Target, a cupin from Natronobacterium gregoryi: MPDPEPLLRSSEEIEYESVDAADGLQKGVLLDDSHGAPNFALRRFVLEPGTDVPAHTNEVEHEQYVLEGEYTVGIGDEEYELSAGDSLLVPAGTVHWYRNESDNPGAFLCAVPNGDDEIVLQDSQ

Starting design, a 63-residue minibinder: QERYRRMSREEYRRMMAELEREIRAAGYTREEVKRARENPNATEEQRELRERFMLIQFAYYGI

The two are predicted to dock like this:
């Protein structure tokens, strides 16, 4: 089997997909195991104005860095107002949601472990 | 309380195709199902279909 090779992906190569179940949320996979990165996936999410991502849990942790905009995240019983440059940890199994009530897009990088995960939806608010 | 594991693209396409067929067979549109939470007149069936839609989406995209 050939060894993994260095890889550069330009911003124009990233195919963003809308997450229809969360109107206004877009996901771009920057690098993951399909690109030869074995340990975690690096993703960029865009939250268009008005985006509301319903509460849910993941079996794995999410590590995030805010790239642009201002938006709100709920984690457990806490709410945080985020802005560009902030770092965020969503611990494994912790209920979280996102809301962009501003007039501008938000965006964040997200690192998650490769491999299995399990999603559980919470009751709607 | 349903829970879904992370999904491959092939499995996602298959599960979404099955869901779309069920939505159509029940006489709904995808948009009606997506908005079932905001619709006070939504049937129990519409709400269940929405939950499956959200689980499939979240499990595939890794939200």
């Amino acid at each position: 089997m050939p060894d993994p090779e260095p890889l550069l992906r330009s911003s124009e190569e990233i195919e963003y997909e809308s997450v229809d179940a969360a109107d206004g949320l877009q996901k771009g996979v920057l690098l993951d195991d399909s690109h030869g990165a074995p340990n975690f996936a690096l993703r960029r999410f865009v939250l268009e104005p008005g985006t509301d991502v319903p509460a849910h849990t993941n079996e794995v942790e999410h590590e995030q860095y805010v790239l642009e905009g201002e938006y709100t995240v709920g984690i457990g019983d806490e709410e945080y107002e985020l802005s560009a440059g902030d770092s965020l940890l969503v611990p494994a199994g912790t209920v979280h949601w996102y809301r962009n009530e501003s007039d501008n897009p938000g965006a964040f990088l997200c690192a998650v472990p490769n491999g299995d995960d399990e999603i559980v939806l919470q009751d709607s608010q | 309380q349903e829970r879904y594991r992370r999904m491959s693209r092939e499995e996602y396409r298959r599960m979404m195709a099955e869901l779309e067929r069920e939505i159509r067979a029940a006489g709904y549109t995808r948009e009606e199902v997506k908005r079932a939470r905001e619709n006070p007149n939504a049937t129990e069936e519409q709400r269940e279909l929405r939950e499956r839609f959200m689980l499939i989406q979240f499990a595939y995209y890794g939200i």

The site lay across the target's strands and adjoining loops. The binder's third helix rested on a largely nonpolar surface that included target Val19, Ala21, Pro54, Ile119 and Leu121. Basic binder residues paired with target Glu17, Asp20 and Asp23, while the binder's N-terminal loop followed the target from Pro113 to Val120. All structures and binding outcomes here were computed rather than measured.

Each candidate was made from the baseline, meaning the best design up to that point. Mutated residues always belong to the binder, and their contact partners to the target.

The first candidate was p.Arg50Tyr + p.Phe58His, both in the third helix. Arg50 had grazed target Pro54, while Phe58 had nestled against Val53, His56, Ile119 and Leu121. Relative to the baseline, the pair made a far poorer predicted binder. No reliable pose emerged. A polar histidine plausibly suited that nonpolar patch badly, although the two mutations were not separated.

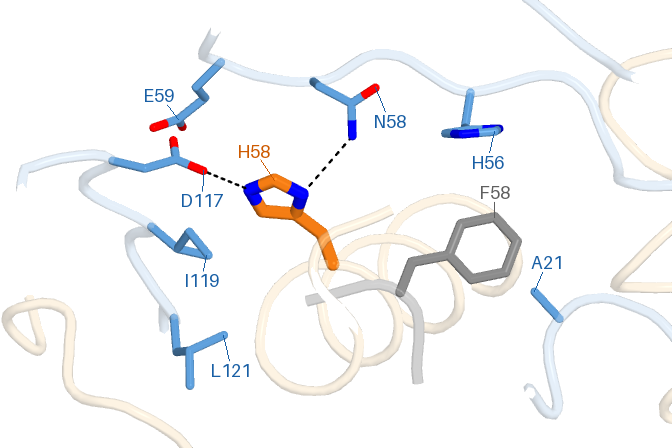
The p.Phe58His site, with the old side chain in gray, the new one in orange, and target residues including His56, Ile119 and Leu121 in blue. Here and below, any dashes link polar atoms that lie close in one sampled model; the discussion ignores those that don't recur across predictions.

Next came p.Phe58His + p.Ala59Met + p.Tyr61Asn. Beside Phe58 and its nonpolar patch, Ala59 had brushed target Ile119; Tyr61 had hydrogen-bonded to Glu17 and lain against Val19 and Lys27. The prediction flagged a possible large loss of affinity. The binder could not be placed with confidence, perhaps because two well-packed aromatic residues had been replaced at once.

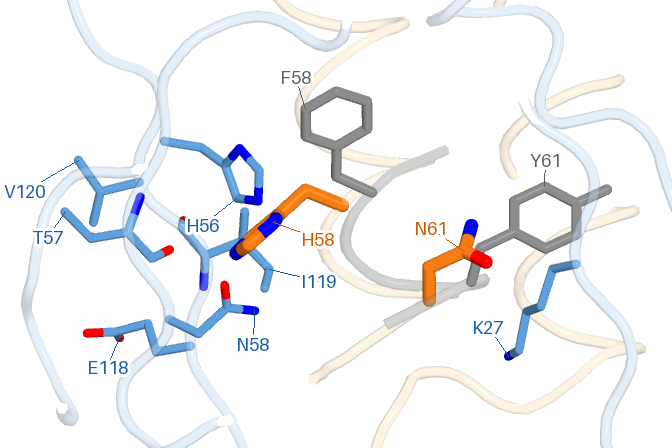
The p.Tyr61Asn and p.Phe58His mutations, laid onto the earlier design's pose, near target Lys27, His56 and Ile119.

In p.Arg6Ile + p.Arg50Tyr + p.Leu55Ala, the loop residue Arg6 had formed a salt bridge with target Asp117 and hydrogen bonds to the Pro113 and Gly115 backbones. Arg50 had skimmed Pro54, and Leu55 had leaned on Ile119 and Leu121. The modelled complex appeared about as stable as the baseline, which was kept. Ile6 met Asn114 and Gly115, Tyr50 stayed peripheral and Ala55 lost contact. New hydrogen bonds from the binder's Ile63 backbone to target His96 and Tyr98 may have offset the losses.

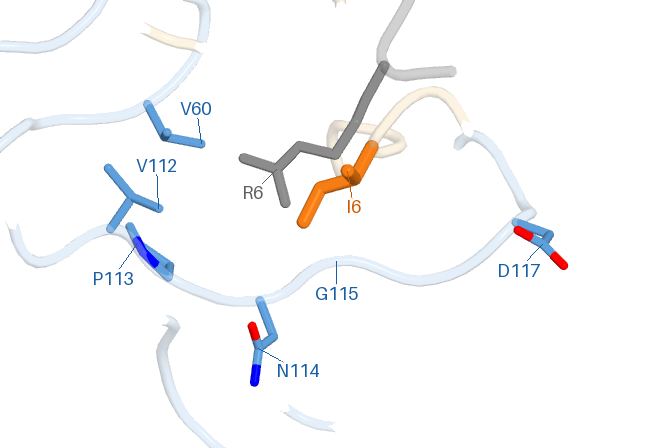
The p.Arg6Ile site beside target Asn114, Gly115 and Asp117.

The candidate p.Glu51Ser + p.Phe58Tyr + p.Tyr60Phe altered the third helix, where Glu51 had touched target Leu121, Phe58 had covered the patch around His56, and Tyr60 had just reached Glu17 and Lys27. This variant was predicted to bind worse. Its pose was uncertain, so the cost of burying a hydroxyl at position 58 remained only one possible explanation.

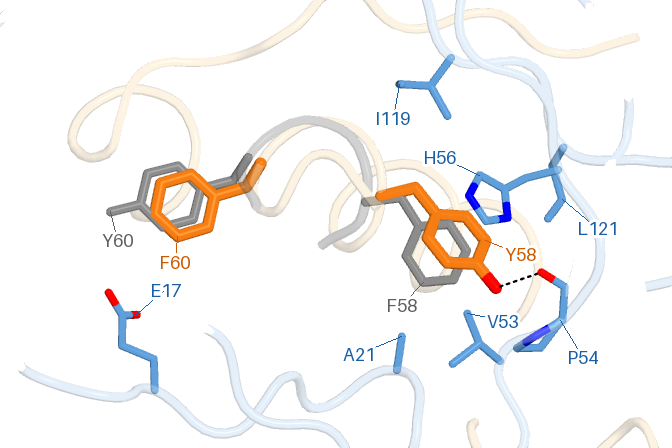
The p.Phe58Tyr and p.Tyr60Phe sites with target Glu17, His56 and Ile119.

With p.Arg6Lys + p.Lys34Tyr, two charged contacts were involved: Arg6 had paired with target Asp117, and Lys34, in the second helix, with Asp23, while also bonding to the Asp20 backbone. The binder was severely impaired in predicted binding and had no dependable pose. Tyrosine cannot form a salt bridge, and lysine offers fewer hydrogen bonds than arginine, so either could have contributed.

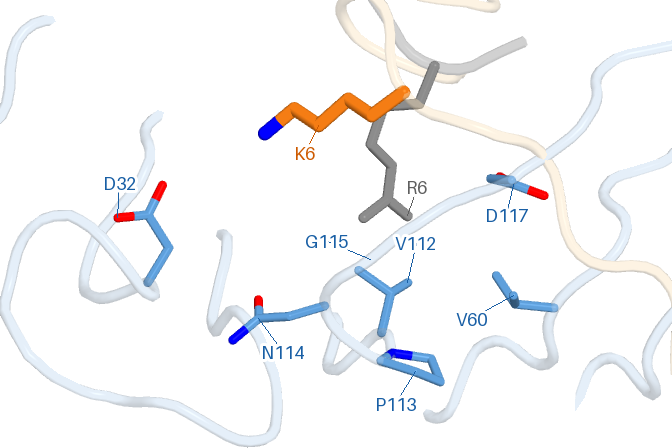
The p.Arg6Lys mutation, laid onto the earlier design's pose, near target Pro113, Gly115 and Asp117.

Then came p.Gln57Leu + p.Tyr61Phe. In the third helix, Gln57 had hydrogen-bonded to the backbone of target Asp20 and Ala21, and Tyr61 to Glu17. The pair made a poorer predicted binder than the baseline. No trustworthy pose was available, but neither new side chain can form those hydrogen bonds, which suggested that nonpolar bulk was an inadequate substitute.

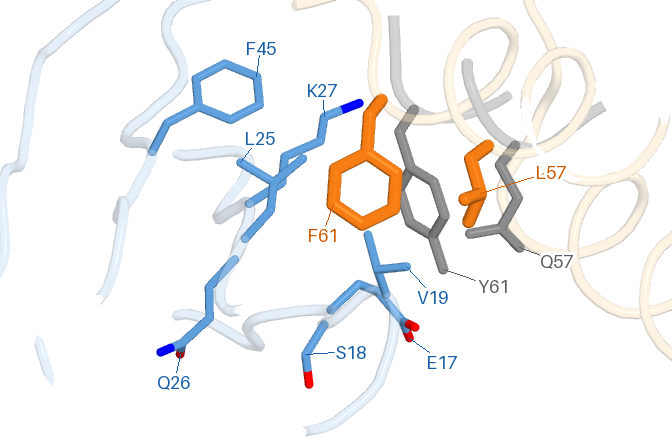
The p.Tyr61Phe and p.Gln57Leu sites with target Glu17, Val19 and Lys27.

In p.Arg5Leu + p.Phe58Leu, the loop residue Arg5 had lightly touched target Asp116, Asp117 and Glu118, and Phe58 had sat against Val53, His56, Ile119 and Leu121. The computation pointed to a possible affinity loss. Leu58 contacted Ala21 and His56, and binder Arg6 lost its salt bridge to Asp117. Reduced packing or less positive charge beside an acidic stretch might have been responsible.

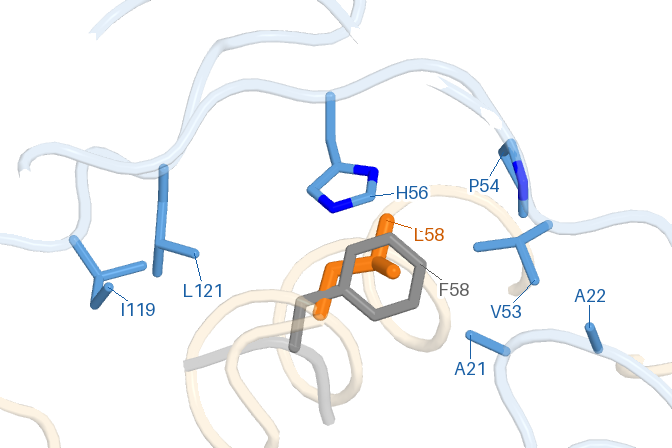
The p.Phe58Leu site among target Ala21, His56, Ile119 and Leu121.

The next candidate was p.Tyr12Phe + p.Arg50Trp. Tyr12, in the first helix, had made no lasting contact, and Arg50 had only grazed target Pro54. The modelled complex appeared more stable, and this became the baseline. Phe12 remained out of contact, while Trp50 rested on Ala21. The binder's N-terminal loop also shifted, leaving target Val120 and setting its Tyr4 against Val60 and Gly115. The broad indole ring plausibly extended the nonpolar interface, though neither mutation was tested alone.

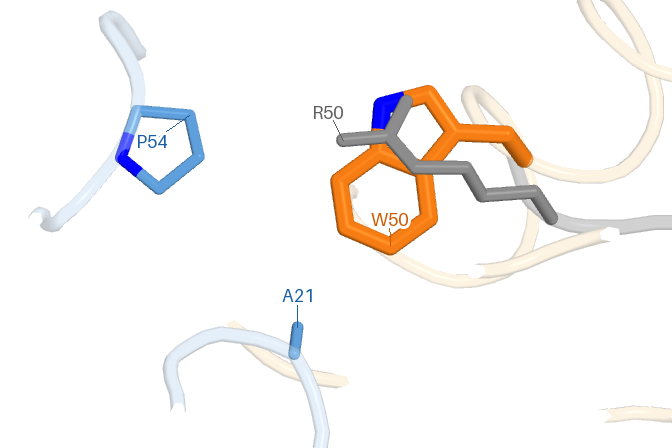
The p.Arg50Trp site beside target Ala21 and Pro54.

On this baseline came p.Arg6Lys + p.Lys34Gln + p.Tyr61Phe. Here Arg6 had bridged to target Asp33 and bonded to Asn114, Lys34 had bridged to Asp20 and Asp23, and Tyr61 had bonded to Glu17. The variant was expected to bind far worse. Lys6 made only a backbone hydrogen bond with Asp117, Gln34 held only the Asp20 backbone, and Phe61 stayed packed but lost the Glu17 bond. Weakening several links to acidic residues together probably explained the drop.

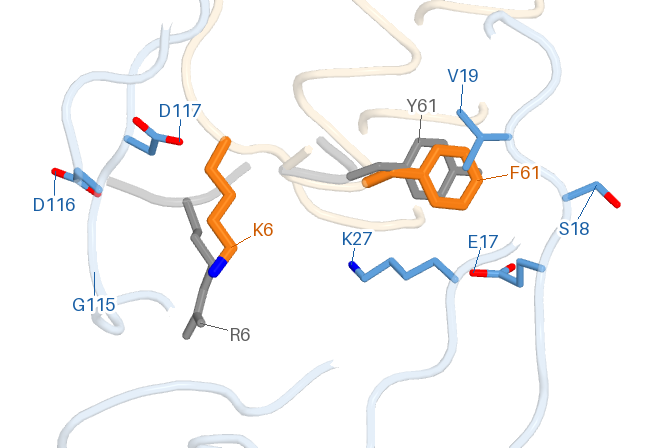
The p.Tyr61Phe and p.Arg6Lys sites with target Glu17, Lys27, Asp116 and Asp117.

The single mutation p.Tyr60Phe removed a hydroxyl from a residue that had brushed target Glu17 and Lys27. The binder was improved in predicted binding, and the mutation was carried forward. Phe60 only skimmed Lys27, while binder Trp50 gained contact with Pro54. These small changes did not clearly explain the gain.

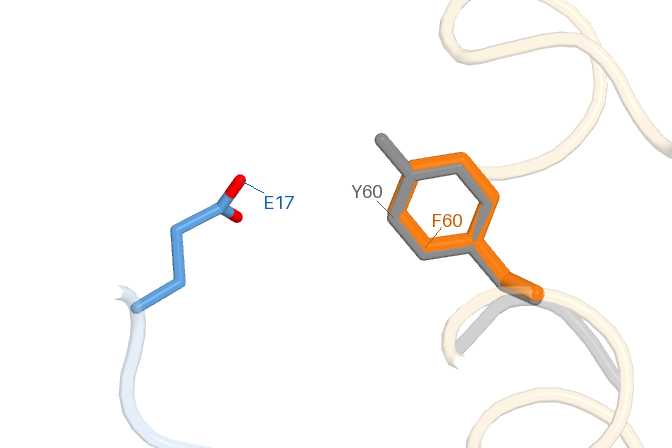
The p.Tyr60Phe site near target Glu17.

In p.Gln1Ser + p.Gln57Val, the terminal Gln1 had scarcely reached target Val120, whereas Gln57 had gripped the Asp20 and Ala21 backbone. Relative to the baseline, the pair made a far poorer predicted binder. Ser1 had no stable partner, and Val57 touched Ala21 without the hydrogen bonds. Their loss seemed the likelier cause, consistent with the earlier candidate containing Leu57.

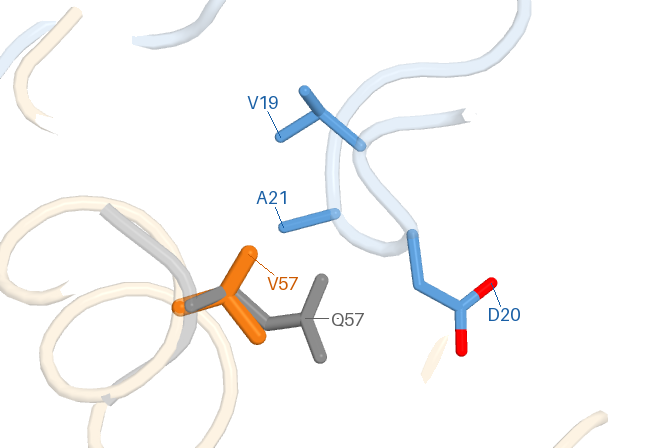
The p.Gln57Val site against target Val19, Asp20 and Ala21.

The candidate p.Glu2Val + p.Glu51Arg replaced two acids. Glu2, in the N-terminal loop, had lain against target Gln122, and Glu51 had no persistent contact in this baseline. A possible affinity loss was flagged by the prediction. Val2 hardly reached Gln122, and Arg51 found no partner. Binder Arg3 lost its salt bridge to target Asp116 and binder Tyr4 left Glu59 and Val60, so a loosened loop may have been the cost.

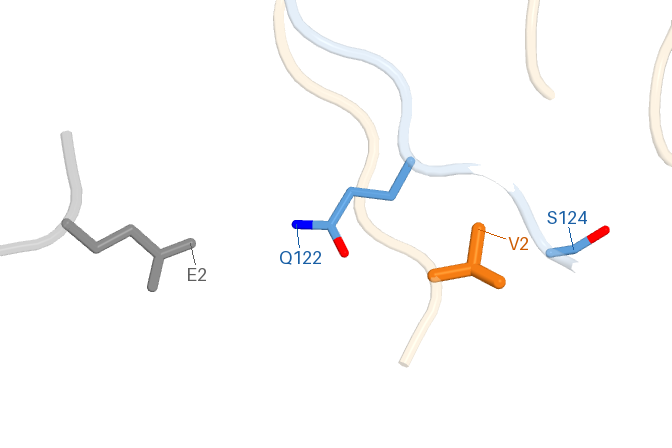
The p.Glu2Val site near target Gln122 and Ser124, with the old binder laid onto the new pose.

Next, p.Leu55Ala shortened a third-helix residue that had no regular target contact in this baseline. The modelled complex appeared less stable. Ala55 was likewise out of contact, so nothing local explained the result, although the binder's N-terminal loop lost contacts with target Asn114, Asp116 and Ile119.

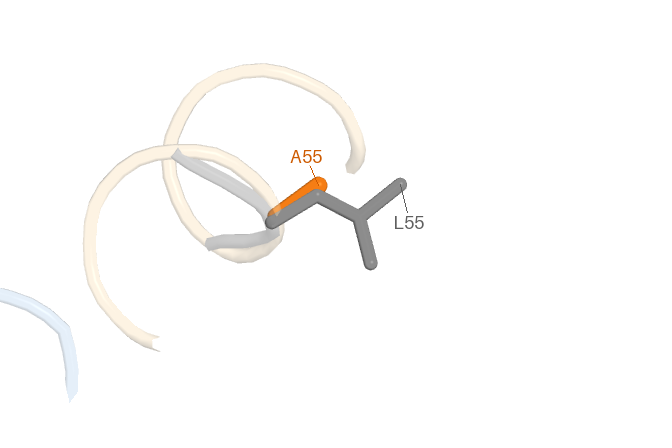
The p.Leu55Ala site, with no target residue close enough to be drawn.

In p.Glu2Val + p.Glu51Arg + p.Phe58Leu, Glu2 had touched target Gln122, Glu51 had lacked a partner, and Phe58 had spread over Val19, Ala21, Ala22, Val53, Pro54 and His56. The variant was predicted to bind better and became the baseline. Leu58 fitted against Ala21, His56 and Ile119, Arg51 reached Leu121, and Val2 brushed the same strand. The binder's N-terminal loop regained its original links to target Glu118, Ile119 and Val120. Because the other two mutations had fared worse without it, Leu58 made the difference here, perhaps by leaving room for that strand. It had been part of a poorer candidate alongside p.Arg5Leu, so its value apparently depended on context.

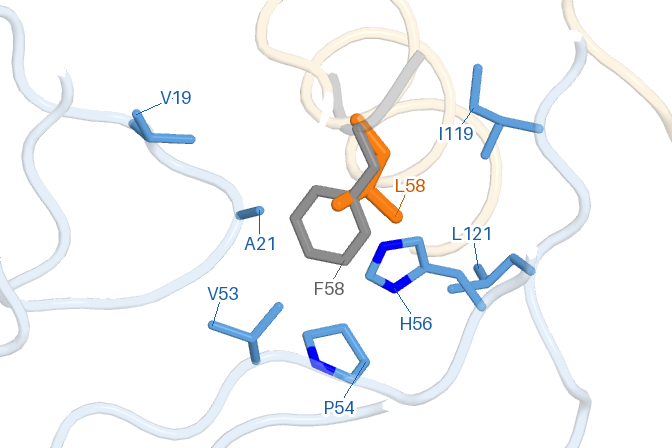
The p.Phe58Leu site with target Ala21, Pro54, His56 and Ile119.

Then came p.Gln1Ser + p.Tyr61Met. Gln1 had rested on target Val120; Tyr61 had bonded to Glu17 through its side chain and to Lys27 and Arg43 through its backbone. The binder was greatly impaired in computed binding. Ser1 bonded to Glu118, and Met61 lay against Val19, Leu25, Gln26 and Lys27 with none of the tyrosine's hydrogen bonds, a plausible source of the loss.

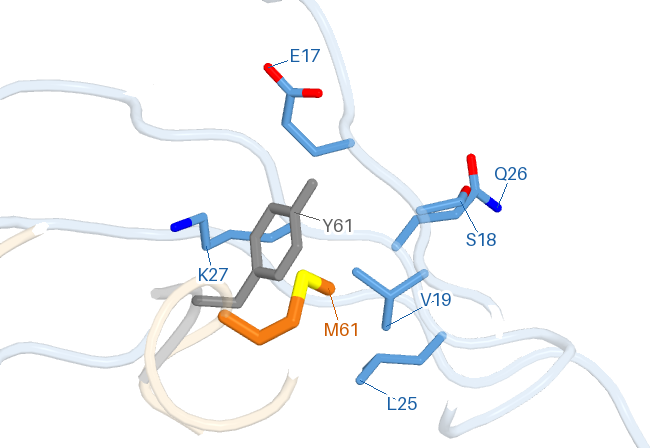
The p.Tyr61Met site among target Glu17, Val19, Leu25 and Lys27.

The candidate p.Phe53Leu + p.Leu55Ala trimmed two third-helix residues. Phe53 had leaned on target Asp20, and Leu55 on Ile119, Val120 and Leu121. Together the mutations made a poorer predicted binder than the baseline. Leu53 lost contact and Ala55 only just reached Leu121, suggesting that too much packing had been given up.

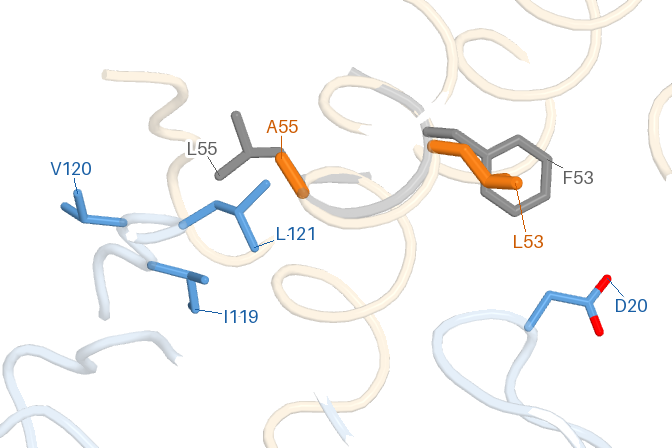
The p.Leu55Ala and p.Phe53Leu sites with target Asp20, Ile119, Val120 and Leu121.

On its own, p.Tyr61Met replaced the ring that had covered target Val19 and Lys27 and bonded to Glu17. The prediction flagged a possible large affinity loss. Met61 again made packing contacts without hydrogen bonds. This mutation was therefore sufficient for a large drop, and the candidates containing Phe61 or Asn61 fitted the inference that both ring and hydroxyl mattered.

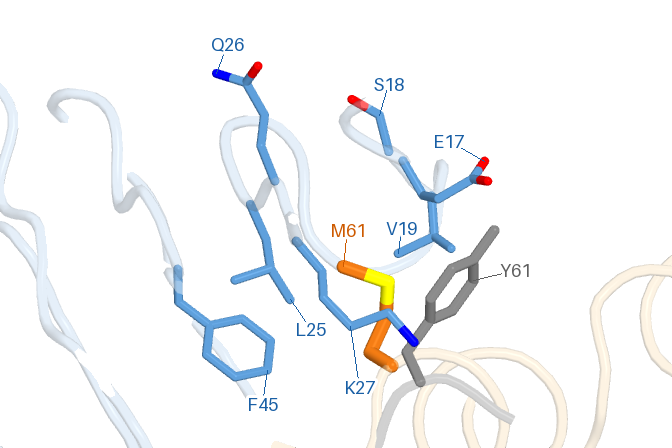
The p.Tyr61Met site with target Glu17, Val19, Lys27 and Phe45.

The mutation p.Leu55Ala was also tried alone on this baseline, where Leu55 had lain along target Ile119, Val120 and Leu121. The modelled complex appeared about as stable as the baseline, which was retained. Ala55 merely grazed Leu121, but a new backbone hydrogen bond between binder Val2 and target Leu121 may have compensated. This implicated p.Phe53Leu in the earlier paired loss. Leu55's own contacts were a poor guide, since shortening it had hurt when it had none.

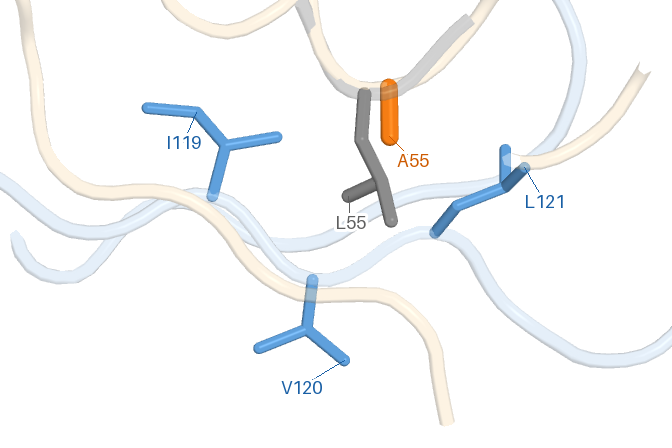
The p.Leu55Ala site beside target Ile119, Val120 and Leu121.

The best design overall carried p.Glu2Val + p.Tyr12Phe + p.Arg50Trp + p.Glu51Arg + p.Phe58Leu + p.Tyr60Phe. It was predicted to bind far better than the starting design, with a confidently modelled interface.

Final design: QVRYRRMSREEFRRMMAELEREIRAAGYTREEVKRARENPNATEEQRELWRRFMLIQLAFYGI

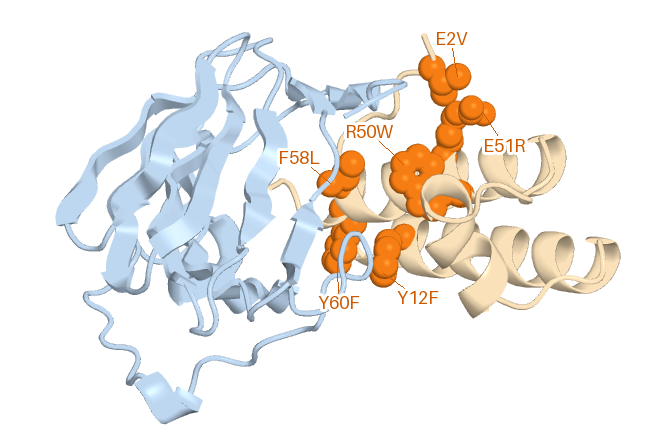
The whole final complex, with the target in pale blue, the binder in pale orange and the side chains that differ from the start as orange spheres.

For this target, the predictions favored a helix presenting nonpolar side chains, here binder Trp50, Met54, Leu55 and Leu58, to target Ala21, Pro54, His56, Ile119 and Leu121. Binder position 58 took leucine or phenylalanine according to context, whereas every candidate with histidine or tyrosine there fared worse. Phenylalanine was preferred to tyrosine at 60 and apparently to leucine at 53, and alanine at 55 never brought a gain. The binder's terminal Ile63, never varied, tucked against target Phe45, Tyr98 and Phe108.

Around that core, the predictions favored specific polar partners. The clearest was binder Tyr61, with its ring on target Val19 and Lys27 and its hydroxyl at Glu17. Evidence from combined mutations also supported binder Gln57 against the target backbone at Asp20, binder Lys34 beside target Asp20 and Asp23, and binder Arg6 at the target loop around Asp117. The changes to avoid were those that traded these hydrogen bonds and salt bridges for packing alone.